# Changing a nanobody's side chains against a DUF1491 protein

How can one binder satisfy a surface that is both greasy and charged? On this DUF1491 domain-containing protein from Alphaproteobacteria, hydrophobic side chains lay near a cluster of acids, with a helix alongside. Covering the former sheds water favorably, but covering the acids is costly unless they receive polar partners.

Target: MEDILKSELIIKSVTRIAQREGVPIFILKKGDFDSGIILIKIDLLNGKGRLLRRNLSYSLDKDMSFVEFIKLHDSTELVYSDLNKLVENEVRIDPDIWVVEIEDKKGRNFFEYT

Starting nanobody: QVQLQESGGGLVQAGGSLRLSCAASGTLFNILAMGWYRQAPGKERELVASIASNGGTIYADSVKGRFTISRDNAKNTVYLQMNSLKPEDTAVYYCAVKKLSVTVPGLSDIYWGQGTQVTVSS

Co-folded model of the target and the binder:
């Protein structure tokens, strides 16, 4: 198995990248510092947002770990009330999950570069 | 509960300036950001400017270089200095406060002022 970065370190790295772009990031809920899944809420700053889950997956064919992002809704974007319901459900299912909010009008997933 | 009191709106000629103020009171723990949104008739509410608790600022592209957001932490007041106003800036301006939810883990809550009209005549 390949070594993986701790979730807290990933979030710190992404925070620095977003800050250089002038994009605020907030930690709304801390998760397990080592291996917590990262729930990414993207606030489009217009009453709507997107929700992604960052998973670490394993490929048996290549014998290596890889990162995948799962969009947690079918629509392109959600009004805040629906988005909040999805976040509540994810936290209930996995209390060790991180919830990180990116405030970006362009809707960018800054975690893609990790 | 957060209460927001806005002031400073009004009628101004194009090229002029206005300064909006918003004083926050009530339960002021865990503020993540304060800022201003605006809504023109027939349009969606849009962010104008925000200032995060760490001092980071966001501006809409349409106002960069003309508007400046600032914050007085001792007074829990946010200001929007609006210079070089254009008729396109005409809207109701809403103060907003984003807080970390203390009751539901992983959520943030947003509180709105009643809005103040800014009208820029040509």
């Amino acid at each position: 198995m390949e070594d993986i970065l701790k979730s807290e370190l990933i979030i710190k790295s992404v925070t620095r990248i977003a800050q250089r772009e002038g994009v605020p990031i907030f930690i709304l809920k801390k998760g397990d510092f080592d291996s917590g899944i990262i729930l990414i809420k993207i606030d489009l700053l217009n009453g709507k947002g997107r929700l992604l889950r960052r998973n670490l997956s394993y490929s048996l064919d290549k014998d290596m770990s890889f990162v995948e992002f799962i969009k947690l809704h079918d629509s392109t974007e959600l009004v805040y009330s629906d988005l909040n319901k999805l976040v509540e459900n994810e936290v209930r299912i996995d209390p060790d999950i991180w919830v990180v909010e990116i405030e970006d009008k362009k809707g960018r997933n800054f975690f893609e570069y990790t | 509960q957060v209460q927001l009191q806005e002031s400073g709106g009004g009628l101004v000629q194009a090229g002029g300036s206005l300064r909006l103020s918003c004083a926050a009171s009530g339960t002021l723990f865990n503020i993540l950001a304060m800022g201003w949104y605006r809504q023109a008739p027939g349009k969606e509410r849009e962010l104008v400017a925000s200032i995060a608790s760490n001092g980071g600022t966001i501006y809409a592209d349409s106002v960069k270089g003309r508007f400046t957001i600032s914050r007085d932490n001792a007074k829990n007041t946010v200001y929007l200095q609006m210079n070089s106003l254009k008729p396109e800036d005409t809207a109701v301006y809403y103060c907003a406060v984003k807080k970390l939810s203390v009751t539901v883990p992983g959520l943030s809550d947003i509180y709105w002022g009643q809005g103040t009209q800014v009208t820029v005549s040509s």

Numbering runs sequentially along each chain, without an antibody scheme. All structures and changes in binding described here were calculated, and none was measured.

In the starting design, the first baseline, the binder's L32 and A52 rested on target F26, while K98 formed salt bridges with the target's D43, E101 and E103. Further along CDR3, L107 lay against the helix carrying target N84. Each round changed the current baseline and was compared with it.

## Round 1: P105V and S108Q

P105V with S108Q, both in CDR3, gave a poorer predicted binder and was dropped. Valine touched target K29 as proline had. Glutamine kept serine's hydrogen bond to target E101 but left target L28, and binder K98 lost its salt bridge to E101. The longer side chain may have disturbed this polar network, though losing proline's rigidity could also have mattered.

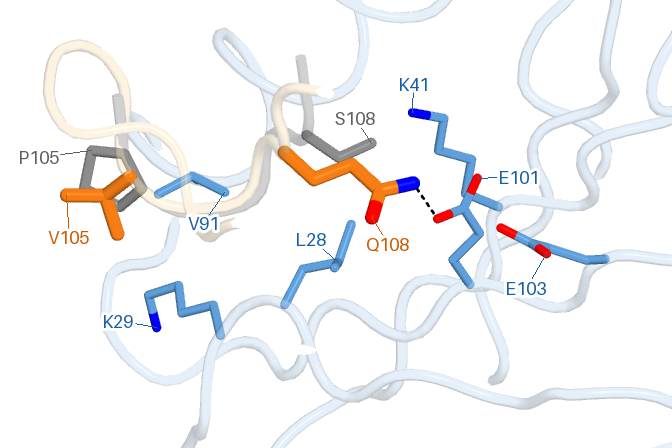
S108Q and P105V near target L28, K29 and E101, with old side chains gray, new ones orange and target residues blue. Only one of the repeated predictions is pictured each time, with dashes for its possible hydrogen bonds; the text goes by what most predictions agree on, which may be fewer bonds.

## Round 2: A33S

The calculation strongly favored A33S, which became the baseline. Alanine at this CDR1 position had only grazed target F26; serine grazed both F26 and E103. A small hydroxyl plausibly suited the boundary between a ring and an acid, but such faint contacts did not explain so large a gain.

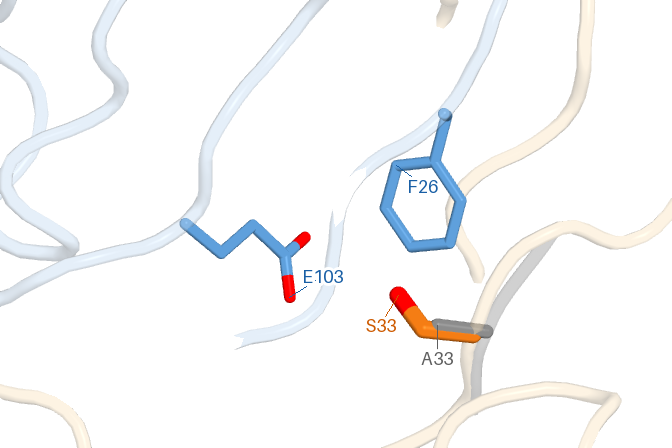
A33S beside target F26 and E103.

## Round 3: L32F and L107Y

Combining L32F with L107Y was predicted to impair binding, so the baseline stood. In CDR1, phenylalanine extended leucine's contact with target F26 to L28. In CDR3, tyrosine kept target N84 but gave up V87 and E88. Binder S108 gained hydrogen bonds while leaving L28. The flat ring may have fitted the helix less well than leucine, although neither change was tested alone.

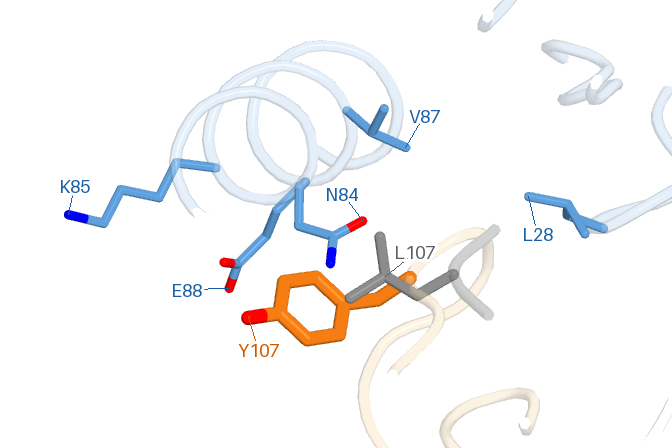
L107Y near target N84, V87 and E88.

## Round 4: Y59R and K98H

Y59R and K98H together were heavily disfavored by the calculation and discarded. Previously, Y59 in CDR2 had made a backbone hydrogen bond to target K105, and K98 had paired with the acidic cluster. The variant could not be placed reliably. Histidine, shorter and mostly uncharged, was probably a poor substitute for lysine, but arginine's share remained unknown.

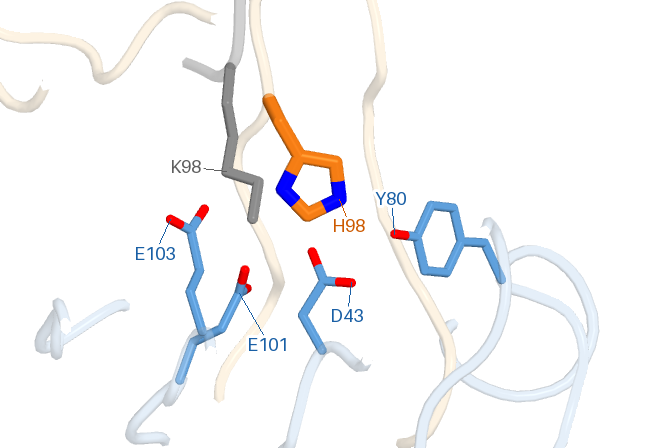
K98H near target D43, E101 and E103, with the variant laid onto the earlier pose.

## Round 5: L107I and S108F

The CDR3 pair L107I and S108F made a far poorer predicted binder and was not kept. Isoleucine retained target N84 and V87 but lost E88. Phenylalanine lay against target Y80 and E101, giving up serine's L28 contact and its hydrogen bond to E101. Binder L32 also left target F26. Covering a carboxylate with a nonpolar ring may have contributed.

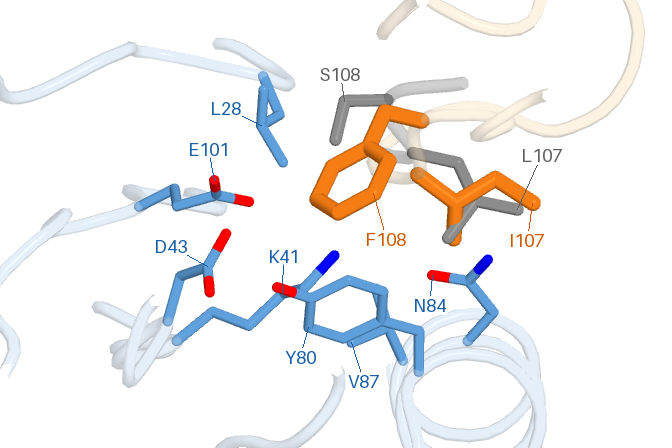
S108F and L107I among target Y80, N84, V87 and E101.

## Round 6: F29S and I110S

F29S plus I110S was predicted to improve binding, and both entered the baseline. Position 29 in CDR1 had no lasting target contact before or after, while position 110 in CDR3 lost its packing on target Y80.

The binder settled differently: S33 met target F26, and framework Y37 and E46 reached target E103 and K105, respectively. Some packing on target F26 and L45 disappeared. Any benefit seemed indirect and could not be assigned to either serine.

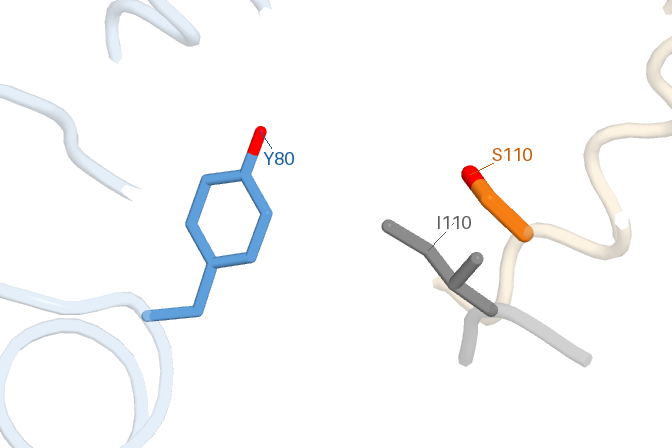
I110S beside target Y80.

## Round 7: L32N and P105I

Predicted binding was greatly impaired by L32N with P105I, and both were rejected. Asparagine exchanged leucine's packing on target F26 for a hydrogen bond to the backbone of target I27. Isoleucine pressed on target K29, which proline had only brushed, and binder E46 lost its salt bridge to target K105. The new hydrogen bond may have been poor compensation for hydrophobic cover.

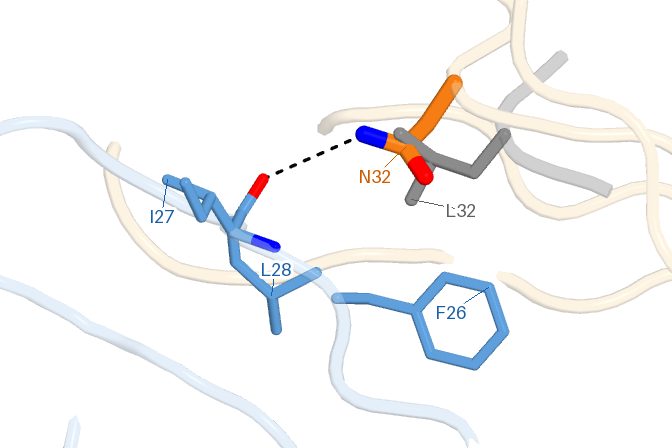
L32N near target F26, I27 and L28.

## Round 8: G56I

G56I left predicted binding essentially unchanged and was not adopted. The CDR2 glycine had lacked a steady partner, and isoleucine merely skimmed target Q19, while binder T57 lost its backbone hydrogen bond to that residue. In this pose, the added carbon apparently found little to cover.

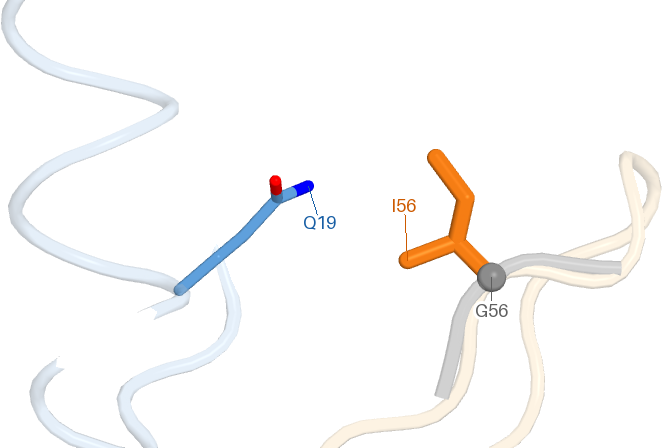
G56I beside target Q19.

## Round 9: I58L

The calculation was indifferent to I58L, so isoleucine stayed. Leucine preserved this CDR2 position's packing on target Q19 and P24 but not G22. Hydrogen bonds from binder T57 and K64 to target Q19 and R20 also vanished. Either branched hydrophobic shape seemed adequate here.

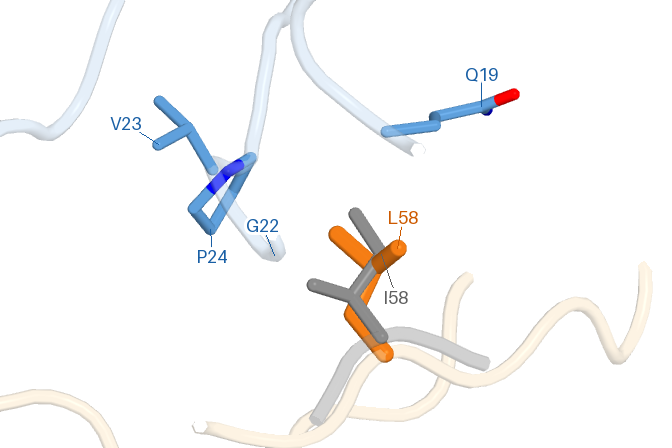
I58L near target Q19, G22 and P24.

## Round 10: S33N and K98M

With S33N and K98M, the design was a much poorer predicted binder and was set aside. S33 had rested on target F26, and K98 had formed salt bridges with target E101 and E103. The variant had no dependable binding position. Methionine resembles lysine without the charge, suggesting that the acids had lost a needed partner, though asparagine's extra bulk could also have hurt.

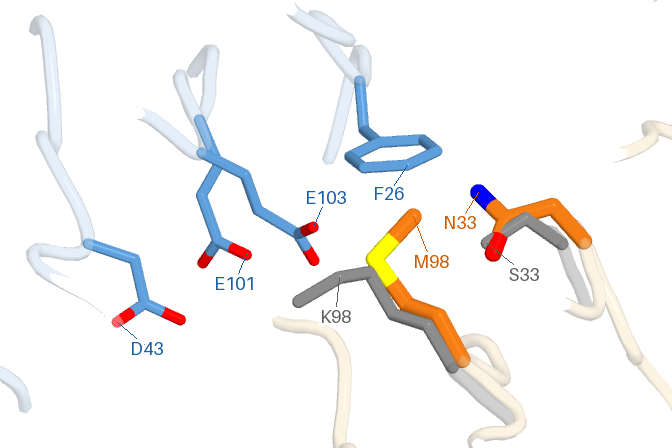
K98M and S33N near target F26, E101 and E103, with the variant laid onto the earlier pose.

## Round 11: S53N and G56I

Pairing S53N with G56I in CDR2 was neither favored nor disfavored, and the baseline remained. Position 53 had no stable contact as either residue. Isoleucine again just reached target Q19, and the hydrogen bonds from binder T57 and K64 were lost. Asparagine appeared to add nothing to G56I.

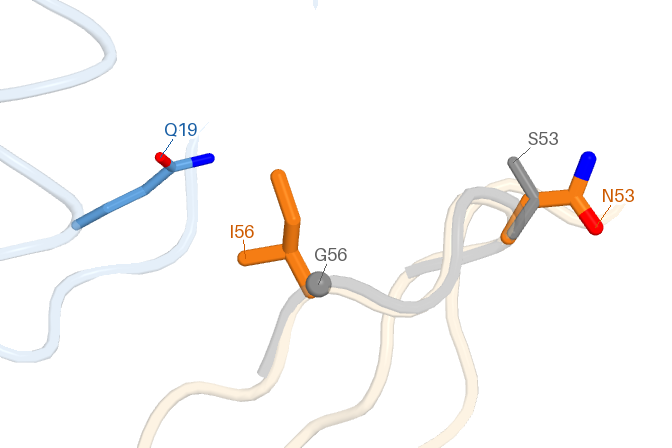
G56I and S53N, with target Q19.

## Round 12: S53N

On its own, S53N made no appreciable predicted difference and was left out. Neither serine nor asparagine engaged the target consistently, so swapping these small polar groups presumably left the interface much as it was.

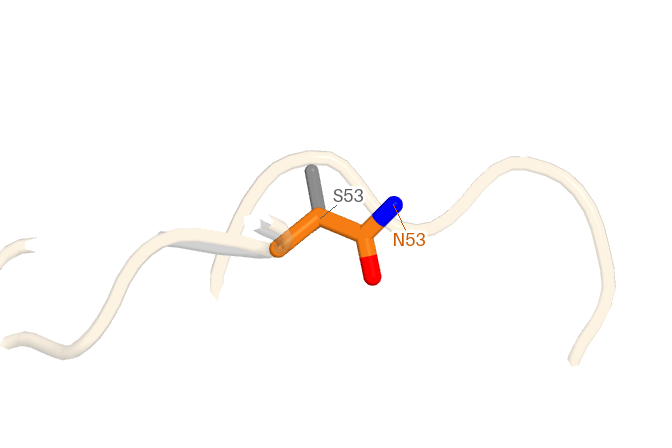
S53N, with no target residue close enough to draw.

## Round 13: L32P

L32P was predicted to impair binding severely, and leucine was retained. It had packed against target F26, whereas the proline variant gave no trustworthy complex. Proline offers less reach and restricts the backbone, so it may have both uncovered F26 and distorted CDR1.

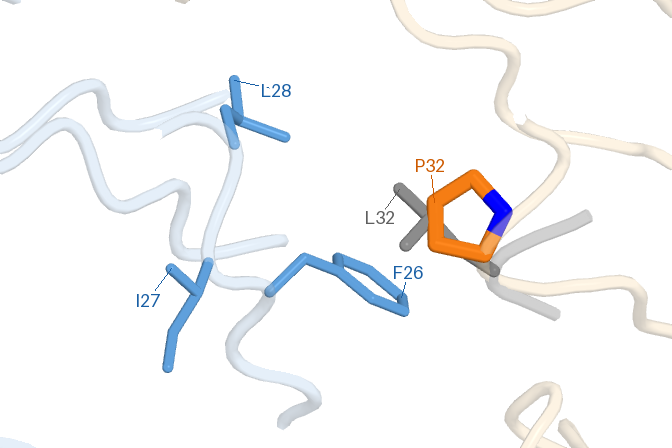
L32P near target F26, I27 and L28.

## Round 14: S33W

The calculation strongly disfavored S33W, which went no further. Tryptophan packed on target F26 as serine had, and binder K98 regained a salt bridge to target D43. However, binder E46, T57 and K64 lost contacts with target K105, Q19 and R20. The large ring may have wedged other parts of the interface apart.

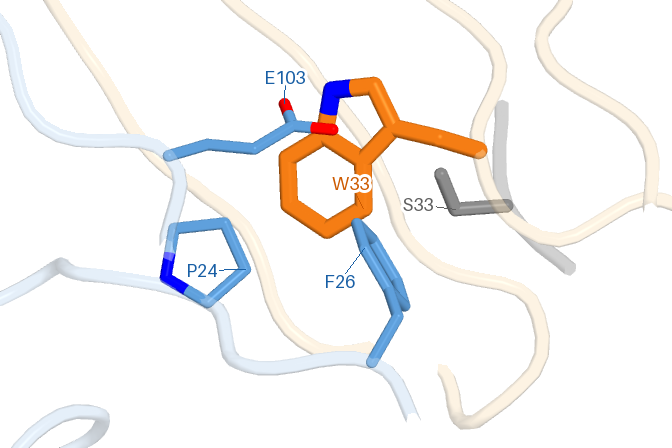
S33W near target P24, F26 and E103.

## Round 15: G56I and S110Y

G56I combined with S110Y produced a better predicted binder, the new baseline. Neither old residue had held a steady contact. In a shifted pose, I56 covered target Q19, G22, V23 and P24, while Y110 packed on target Y80 and hydrogen-bonded to D43. Binder S33 traded target F26 for a hydrogen bond to E103, an acid that binder Y37 released.

Because G56I alone had been neutral on the same baseline, the gain appeared to require tyrosine, whose ring and hydroxyl suited an aromatic residue near an acid. Whether it also required I56 was untested.

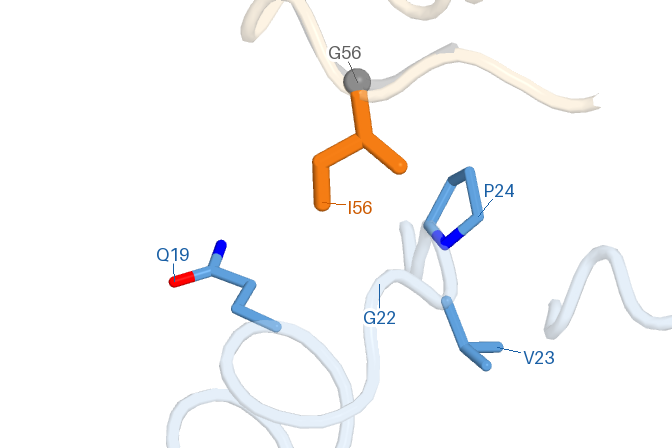
G56I against target Q19, G22, V23 and P24, with the old binder laid onto the new pose.

## Round 16: I58K and K98N

I58K with K98N was disfavored by the calculation and not carried forward. Lysine at 58 kept target L45 and hydrogen-bonded to the G22 backbone, but lost isoleucine's packing on P24, E103 and K105. Asparagine at 98 replaced the salt bridges with hydrogen bonds to target E101 and E103. Reduced packing, loss of charge pairing, or both could have been responsible.

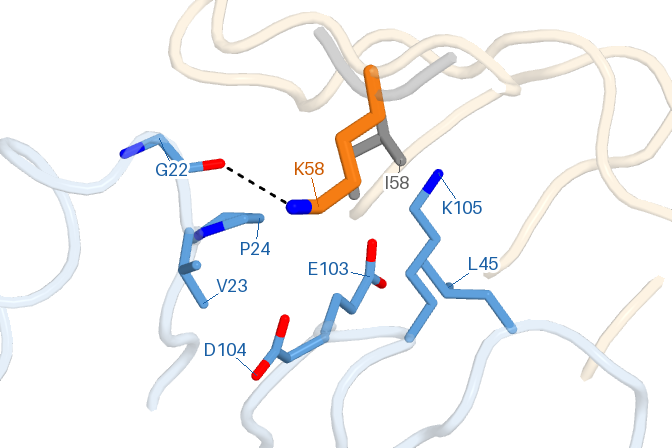
I58K near target G22, P24, L45 and K105.

## Round 17: Y59Q and D109V

Predicted binding stayed about level with Y59Q and D109V, so neither was kept. Glutamine preserved the backbone hydrogen bond to target K105, which needed no particular side chain. In CDR3, valine lost only aspartate's glancing contact with target N84. Both side chains seemed peripheral.

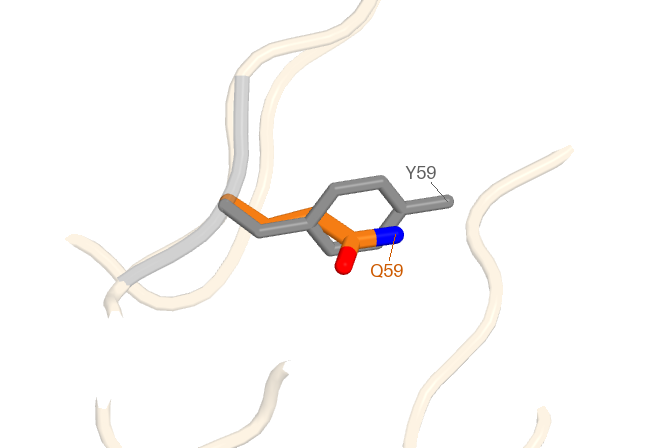
Y59Q, with no target residue near enough to draw.

## Round 18: S33I and K98L

S33I together with K98L yielded a far poorer predicted binder and was rejected. Isoleucine lost serine's hydrogen bond to target E103. Leucine lost lysine's salt bridges and, with the binder displaced, only brushed target I70. Both changes removed polar partners from the acidic cluster, a likely cause of the decline.

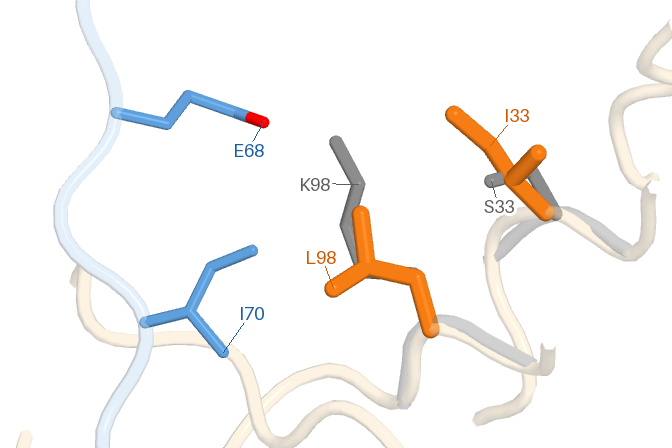
K98L and S33I with target E68 and I70, the old binder laid onto the new pose.

## What the predictions favored against this target

The best design came from round 15 and carried F29S, A33S, G56I and I110Y relative to the start. It was a far better predicted binder than the starting nanobody, with a confidently modelled interface.

Final nanobody: QVQLQESGGGLVQAGGSLRLSCAASGTLSNILSMGWYRQAPGKERELVASIASNGITIYADSVKGRFTISRDNAKNTVYLQMNSLKPEDTAVYYCAVKKLSVTVPGLSDYYWGQGTQVTVSS

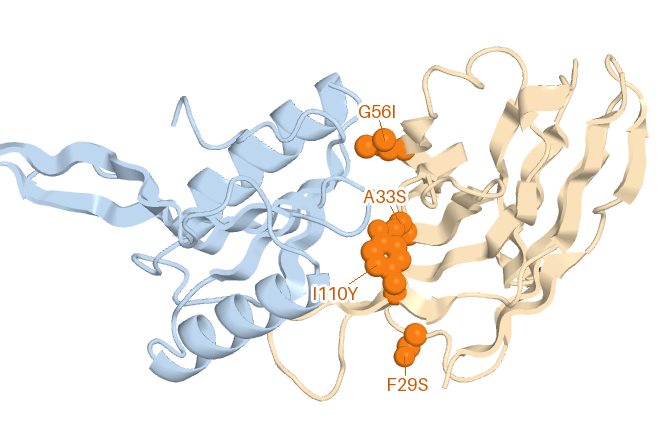
The final complex, with the target pale blue, the binder pale orange and side chains differing from the start as orange spheres.

The predictions favored meeting target D43, E101 and E103 with a long cation, binder K98, supported by hydroxyls at S33, S108 and Y110. Serine at 33 was the clearest single gain. Every variant lacking K98 fared worse, although each carried a second change.

Around this polar center, they favored hydrophobic cover: binder L32 on target F26, I56 and I58 around target P24, L107 on the helix, and Y110 on target Y80. Binder positions 53, 59 and 109 tolerated the replacements tried.

The calculations argued most directly against proline at binder position 32 and tryptophan at 33. Paired changes also cautioned against removing the charge at 98, enlarging 108, or replacing leucine at 32 or 107.